The target is a Tol-pal system-associated acyl-CoA thioesterase from Betaproteobacteria, possibly a single domain of the full protein.

Target sequence: MPLSIRVYYEDTDAAGIVYYANYMRFLERGRTELLRHLGHEQSALATRQMAFAVRSVHAEYLKPAKLDDLIVVETVVESVGRVQVMFAQQVTRDGEQLLDARIRVACIDPTRGKPVPMPCDIYQQLKALMAQPKAELPE

The starting design is a 92-residue minibinder: GLPVELSPLGRAFLAVVREELERDGIRKLPRIKATFRETPRGIVVDIDFDYPTDDPEPVTDALFARLVERAGEVLRAAQALNLARWEARERQ

The predicted pose of the binder on its target:
Amino acid sequence: MPLSIRVYYEDTDAAGIVYYANYMRFLERGRTELLRHLGHEQSALATRQMAFAVRSVHAEYLKPAKLDDLIVVETVVESVGRVQVMFAQQVTRDGEQLLDARIRVACIDPTRGKPVPMPCDIYQQLKALMAQPKAELPE
Amino acid sequence: GLPVELSPLGRAFLAVVREELERDGIRKLPRIKATFRETPRGIVVDIDFDYPTDDPEPVTDALFARLVERAGEVLRAAQALNLARWEARERQ
């Protein structure tokens, strides 16, 4: 699921280089847009007493994005369980990798702060989007 | 090249995050690990939140974004290392 983002002054330091902290916002937008594509806006999830909590972040910062760049955030569902989802994400510019990330989130009830199983519709939609692993010999 | 852990950055990140969670009035904190590593390809950051059974406050996407913003100086230090290495590679 691609999301194109134009880099503006607000995203950069005085030299026009995107701050590392801002990539997390870009990645979060990518995940939000994937859920929107499936019919699930964040505000609607909140009224269903559902939110996502971050469990882990792995980020590899490779090359810088700069002022006026058009960057693309790609978001893929790498794996999905009843409570947790692993997203594989990357940021590119003209096909060049700038950042790779893997972000695990858990479905929670924000009123109680506890993990809950995803609603079946969301679970099945994410499972259907899951990236296919390459074929390997049985072990 | 072997990955090199940047232990002072990991410790600084954890200190900022803990301070920010306490400032927000979060009474039970998740267990937090943060590791910064320098690799041949760039800088790797690993952050884990462990939620024990006593129900600590969850780190939502919104809260996480704020924590990362508050840790901006730590992330800028990591970024400066990577930019210097990128510039050196471009001259080769």
């Amino acid at each position: 699921m691609p999301l194109s983002i134009r880099v503006y002054y607000e995203d950069t330091d005085a030299a026009g280089i995107v701050y590392y902290a801002n990539y997390m916002r870009f990645l979060e937008r990518g995940r939000t847009e994937l859920l929107r594509h499936l019919g699930h806006e964040q505000s609607a999830l909140a009224t269903r007493q559902m939110a996502f909590a971050v469990r882990s972040v792995h980020a590899e910062y490779l090359k810088p994005a700069k002022l006026d760049d058009l960057i693309v955030v790609e978001t893929v569902v790498e794996s999905v369980g009843r409570v947790q989802v692993m997203f594989a994400q990357q940021v590119t510019r003209d096909g060049e990798q700038l950042l790779d990330a893997r972000i695990r989130v858990a479905c929670i009830d924000p009123t109680r702060g506890k993990p809950v199983p995803m609603p079946c519709d969301i679970y099945q939609q994410l499972k259907a989007l899951m990236a296919q692993p390459k074929a390997e010999l049985p072990e | 090249g072997l990955p090199v852990e940047l232990s002072p950055l990991g410790r600084a990140f954890l200190a900022v995050v803990r301070e920010e969670l306490e400032r927000d009035g979060i009474r039970k904190l998740p267990r937090i690990k943060a590791t910064f590593r320098e690799t041949p390809r760039g800088i790797v950051v690993d952050i884990d939140f462990d939620y024990p059974t006593d129900d600590p406050e969850p780190v939502t996407d919104a809260l996480f974004a704020r924590l990362v913003e508050r840790a901006g100086e730590v992330l800028r230090a990591a970024q400066a290392l990577n930019l210097a290495r990128w510039e050196a590679r471009e001259r080769q």

The site comprises the target strand from F52 to Y61, a neighbouring helix bearing Y20, M24, E28 and R31, and nearby loops. The binder pairs its second strand with that strand and lays its second helix alongside. Every structure and binding effect described here is a computational prediction, not a measurement. Replacements are always in the binder, and each design is compared with the parent sequence, the best one so far.

What does T39S + R89Q do to the starting design?

Result: Predicted affinity is essentially unchanged, and the parent sequence stays. Binder T39 only grazes target E60, whereas S39 hydrogen-bonds to it, and position 89 has no steady contact with either side chain. An added polar contact at the edge seems to be worth little here.

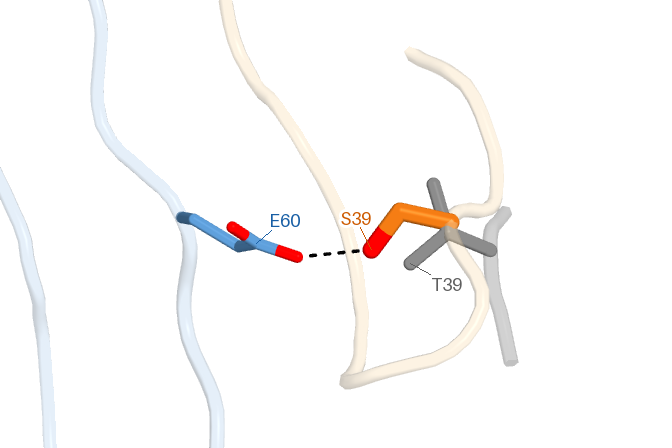
T39S beside target E60, with the old side chain in gray, the new one in orange and target residues in blue. Throughout, dashed lines are the polar contacts of just the one model drawn; the text goes by what most predictions agree on, which may be fewer bonds.

How does L9P + D24S + P56A + R76K fare?

Result: This design is a much poorer predicted binder. The contacts explain little: binder K76 rests on target Y19 as the arginine did, A56 still brushes target G113, and positions 9 and 24 stay off the interface. Proline lacks a backbone NH and might disturb the first helix, but its effect is not isolated.

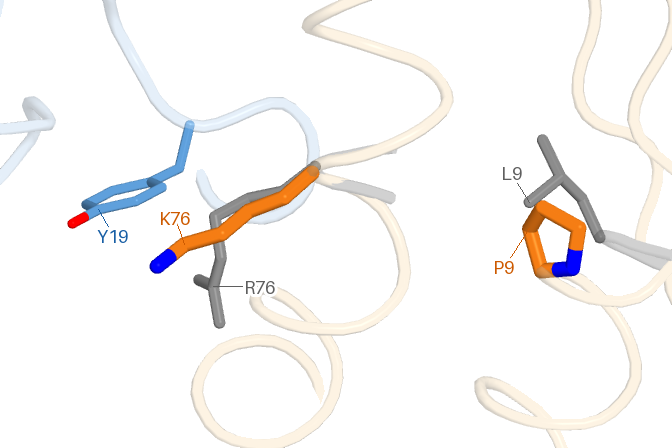
R76K and L9P, shown with target Y19.

What follows from F49M + P58A + V68I + Q79I?

Result: Predicted affinity falls sharply. Binder Q79, in the second helix, hydrogen-bonds to the backbone of target V18 and Y20, which isoleucine's hydrocarbon side chain cannot do. M49 also gives up packing on target V54, and A58 loses target G113, while I68 keeps valine's partners. Several losses may share the blame.

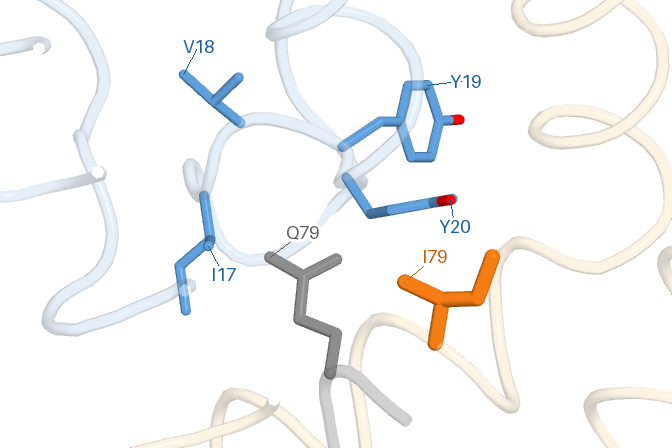
Q79I beside target I17, V18, Y19 and Y20.

What is the effect of I43L + D61E + R76A + N82A?

Result: Predicted binding is about level, so the parent sequence is retained. Binder L43 adds packing on target Y20 and Y61. E61 keeps aspartate's salt bridge to target R31 and adds packing and a backbone hydrogen bond with target F52. Meanwhile, A76 leaves target Y19, and A82 loses asparagine's hydrogen bonds to target Y20, Y61 and L62. Gains and losses may cancel.

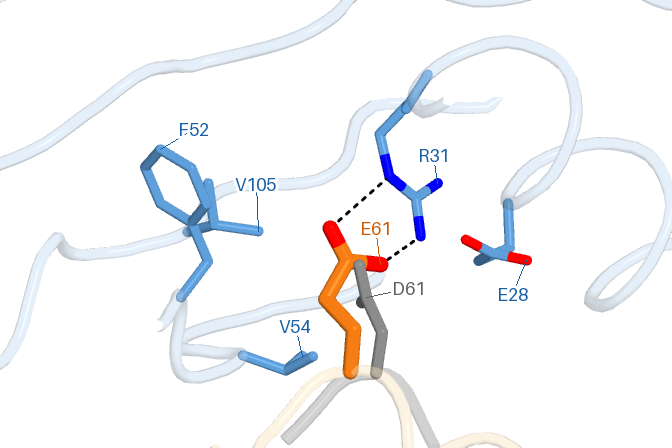
D61E among target E28, R31, F52, V54 and V105.

How does I47M + P58M + L75I + R76L compare?

Result: The model finds it far less likely to bind. Binder M58 adds target A53 to proline's partners, I75 shifts from target A21 to Y20, and M47 and L76 keep the old contacts. Binder D55 and A78 lose some packing, but the contacts hardly account for the drop. Proline's rigidity may matter to the loop at 58.

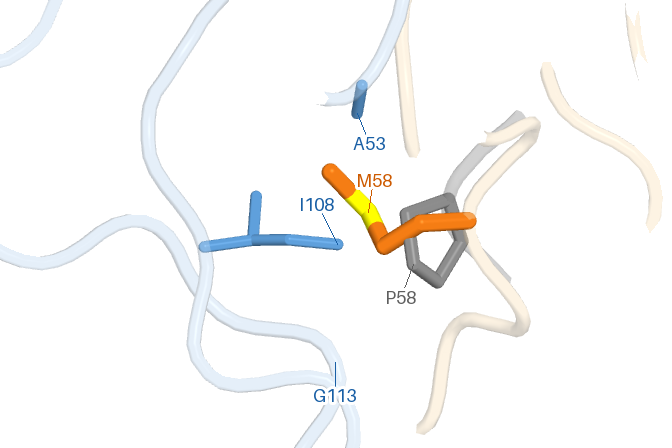
P58M with target A53, I108 and G113.

What happens with R41K + F49Y + F64P + Q79G?

Result: Predicted affinity drops steeply, and the model cannot place the binder with confidence. In the parent sequence, R41 forms salt bridges with target E60 and D100, F49 and F64 meet target V54, and Q79 grips the target backbone. Proline and glycine both tend to destabilize helices, so the second helix may suffer too.

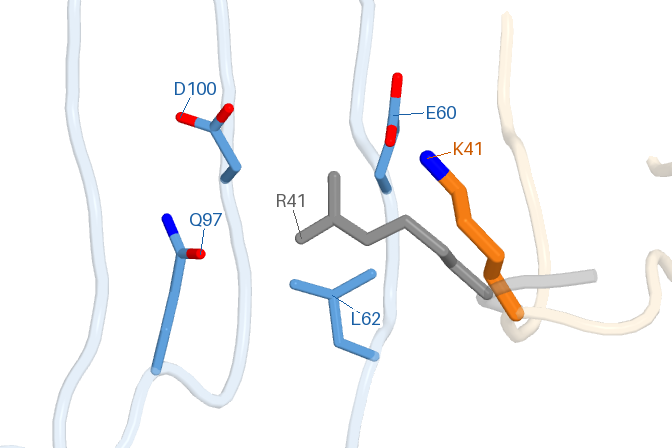
R41K with target E60, L62, Q97 and D100.

What does L14V + I43L + D54E + D61E bring?

Result: This is a better predicted binder and becomes the parent sequence. Binder L43 again packs on target Y20 and Y61, and E61 engages target F52 and R31, although it remains near the like charge of target E28. Positions 14 and 54 make no steady contact. The added packing, this time with R76 and N82 intact, plausibly explains the gain, though no replacement is tested alone.

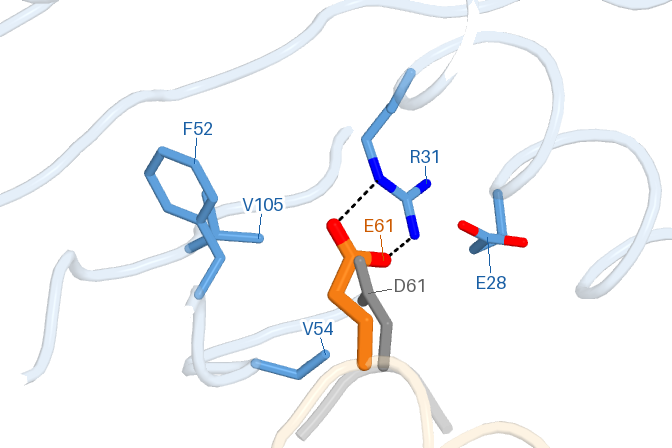
D61E with target E28, R31, F52, V54 and V105.

On this parent sequence, how does F49I + T60M + E61Y + F64V perform?

Result: It is predicted to weaken binding. Neutral Y61 in the binder loses target R31 and F52, and the small V64 no longer reaches the hydrophobic patch of target M24, V54 and V57. I49 keeps its strand pairing, but M60 has no steady partner and binder V59 loses its backbone bond to target V54. The start of the second helix appears to loosen.

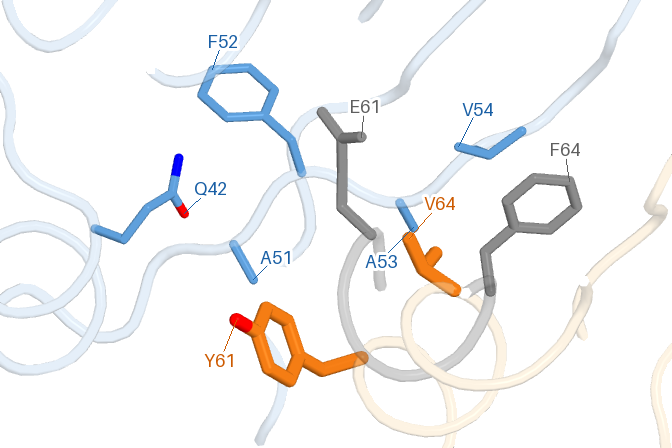
E61Y and F64V, with the old binder laid onto the new pose, near target Q42, A51, F52, A53 and V54.

What comes of F64M + Q79Y?

Result: The design is much less likely to bind, by the model. Binder M64 retains only target V54 from the patch that phenylalanine covers. Y79 packs on target I17 and Y20 but loses glutamine's bonds to the backbone. Flexible methionine probably fills the patch less well, and the added ring seems a poor trade for a well-placed amide.

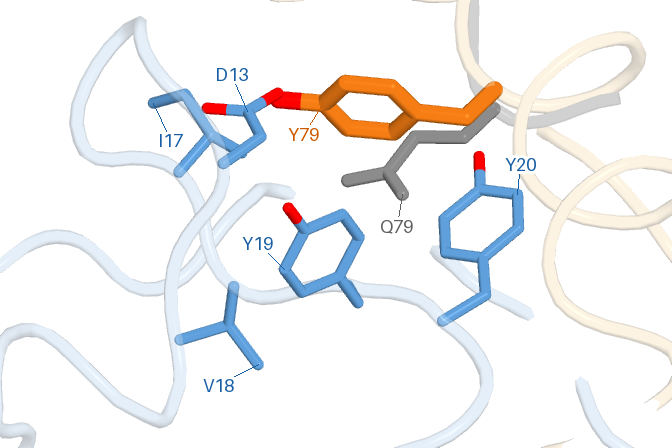
Q79Y beside target D13, I17, V18, Y19 and Y20.

Where does F49Y + V59H + E69D + Q79K lead?

Result: Predicted affinity falls a long way. New salt bridges join binder K79 to target D13 and binder D69 to target R25. However, glutamine's backbone bonds disappear, Y49 stops packing on target V54, and H59 loses its backbone bond to that residue. The new charge pairs apparently cannot make up for these losses.

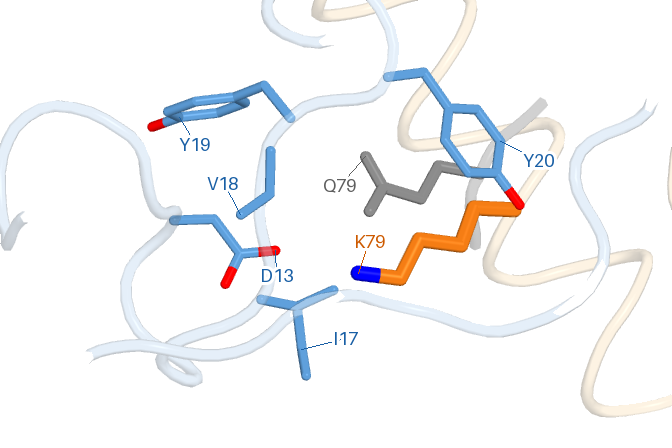
Q79K beside target D13, I17, V18, Y19 and Y20.

What does the model make of L43Q + V59E + V68F + L83F?

Result: It is a far poorer predicted binder. Binder Q43 hydrogen-bonds to target Y20 but gives up packing on target Y61, while F68 and F83 keep the old partners. E59 loses its backbone bond to target V54, and binder F49 and Y51 also let go of that residue. Polar side chains may suit positions 43 and 59 poorly.

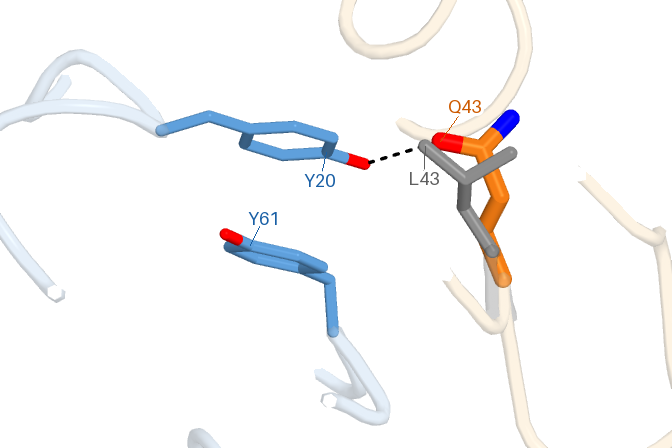
L43Q with target Y20 and Y61.

How does L29P + P56Q affect binding?

Result: Predicted affinity rises, and this design becomes the parent sequence. Both positions lie in binder loops: 29 has no steady target contact, and 56 only skims target G113 before and after. Binder E61 gains packing on target V54, while Y51 loses a hydrogen bond and D55 a salt bridge. The contacts give no clear explanation, though loop shape may contribute.

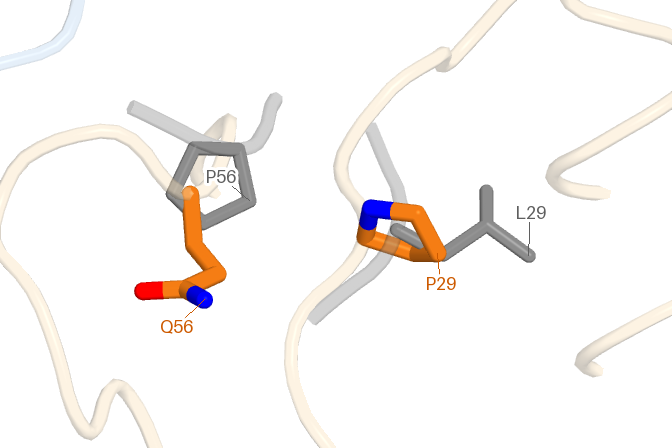
P56Q and L29P, with no target residue close enough to be drawn.

With those changes kept, what does R41A + G42N + P58G + R89E do?

Result: It is predicted to weaken binding greatly. Binder A41 cannot form arginine's salt bridges to target E60 and D100, and a hydrogen bond from N42 to E60 is probably a poor substitute. G58 gains a backbone bond to target G113 but loses proline's packing there and on target I108. E89 has no steady contact.

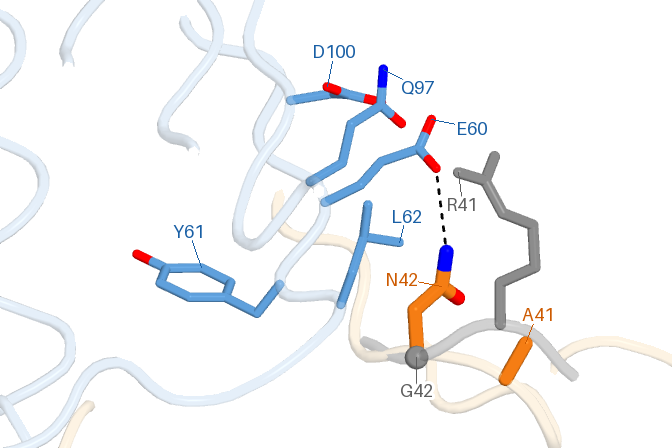
R41A and G42N near target E60, Y61, L62, Q97 and D100.

What is the outcome of G42R + Q56L + V59I + L83Q?

Result: The design is less likely to bind, by the model. Binder R42 takes over target E60 and L62, while R41 loses both of them and target D100, so the arginines seem to compete. Polar Q83 gives up leucine's packing on target I17 and P64. L56 and I59 leave their contacts as they were.

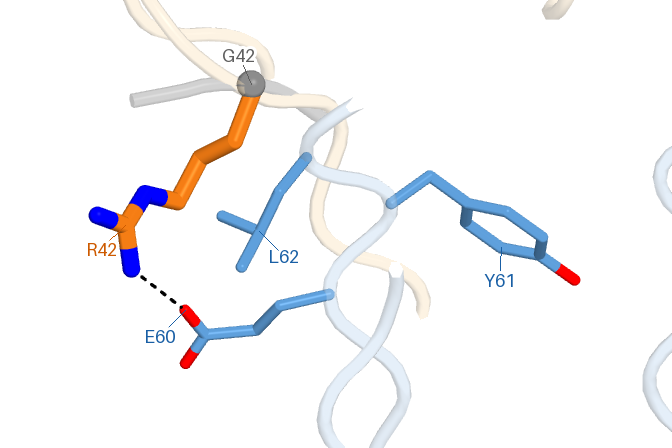
G42R near target E60, Y61 and L62.

How does G42Y + V44Q + F49E + E61I turn out?

Result: Predicted affinity declines heavily, and the pose shifts. Binder Y42 packs on target E60 and L62 as R41 loses its hold, and Q44 moves from target E60 to H58. E49 trades packing on target V54 for a salt bridge to target R55, while I61 loses target R31, F52 and V54. Disturbing both ends of the paired strand may explain the shift.

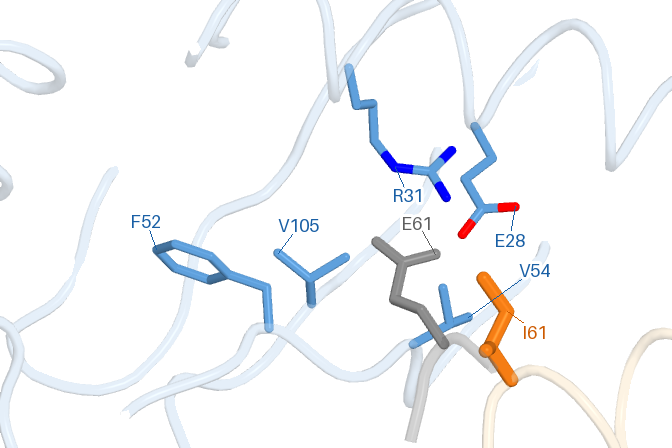
E61I among target E28, R31, F52, V54 and V105.

What does I47R + E54L + N82Q + L83S change?

Result: This is a poorer predicted binder. Binder R47 keeps its backbone bond to target V57 but brings a charge into hydrophobic surroundings. The short S83 loses target I17 and P64, whereas Q82 preserves asparagine's hydrogen bonds and L54 stays marginal. Positions 47 and 83 are the likelier causes.

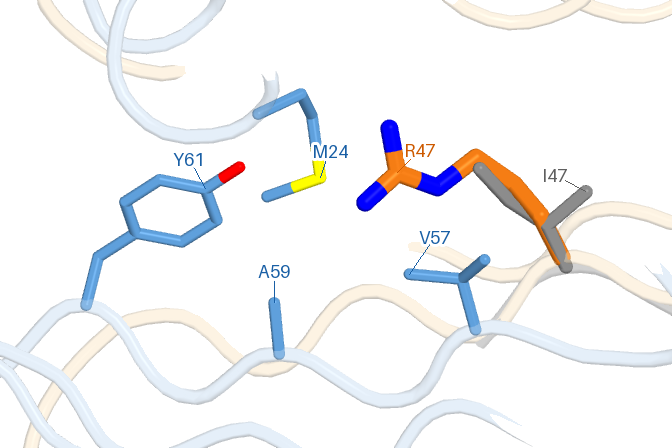
I47R beside target M24, V57, A59 and Y61.

The best predicted binder overall carries L14V + L29P + I43L + D54E + P56Q + D61E, and its interface is modelled with confidence: GLPVELSPLGRAFVAVVREELERDGIRKPPRIKATFRETPRGLVVDIDFDYPTEDQEPVTEALFARLVERAGEVLRAAQALNLARWEARERQ

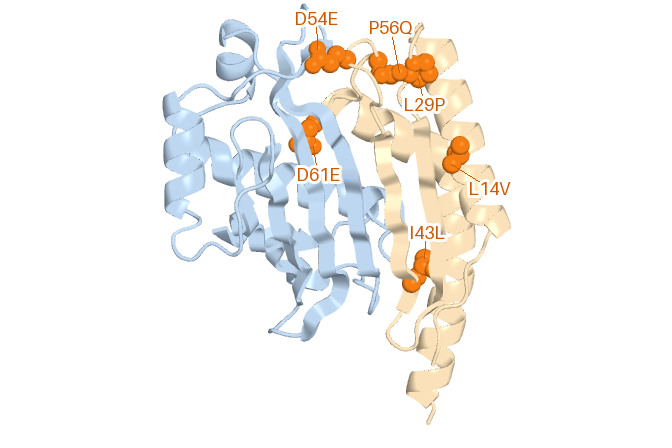
The final complex, with the target in pale blue, the binder in pale orange and side chains that differ from the start as orange spheres.

The predictions favor a binder that pairs backbone to backbone with the target strand through positions 43, 45, 47, 49 and 59. They favor hydrophobic side chains alongside it: binder L43 on target Y20 and Y61, F49 and F64 around target V54, P58 on target I108, and L83 on target I17 and P64. The preferred polar anchors are binder R41 for target E60 and D100, E61 for target R31 and F52, and the amide of Q79 for the backbone of target V18 and Y20.

The predictions disfavor larger residues in place of binder G42, small or polar ones at 83, uncharged ones at 61, and the tested alternatives to F49, P58, F64 and Q79. New salt bridges do not appear to repay lost packing or backbone bonds. Because replacements always come in groups, each preference remains an inference.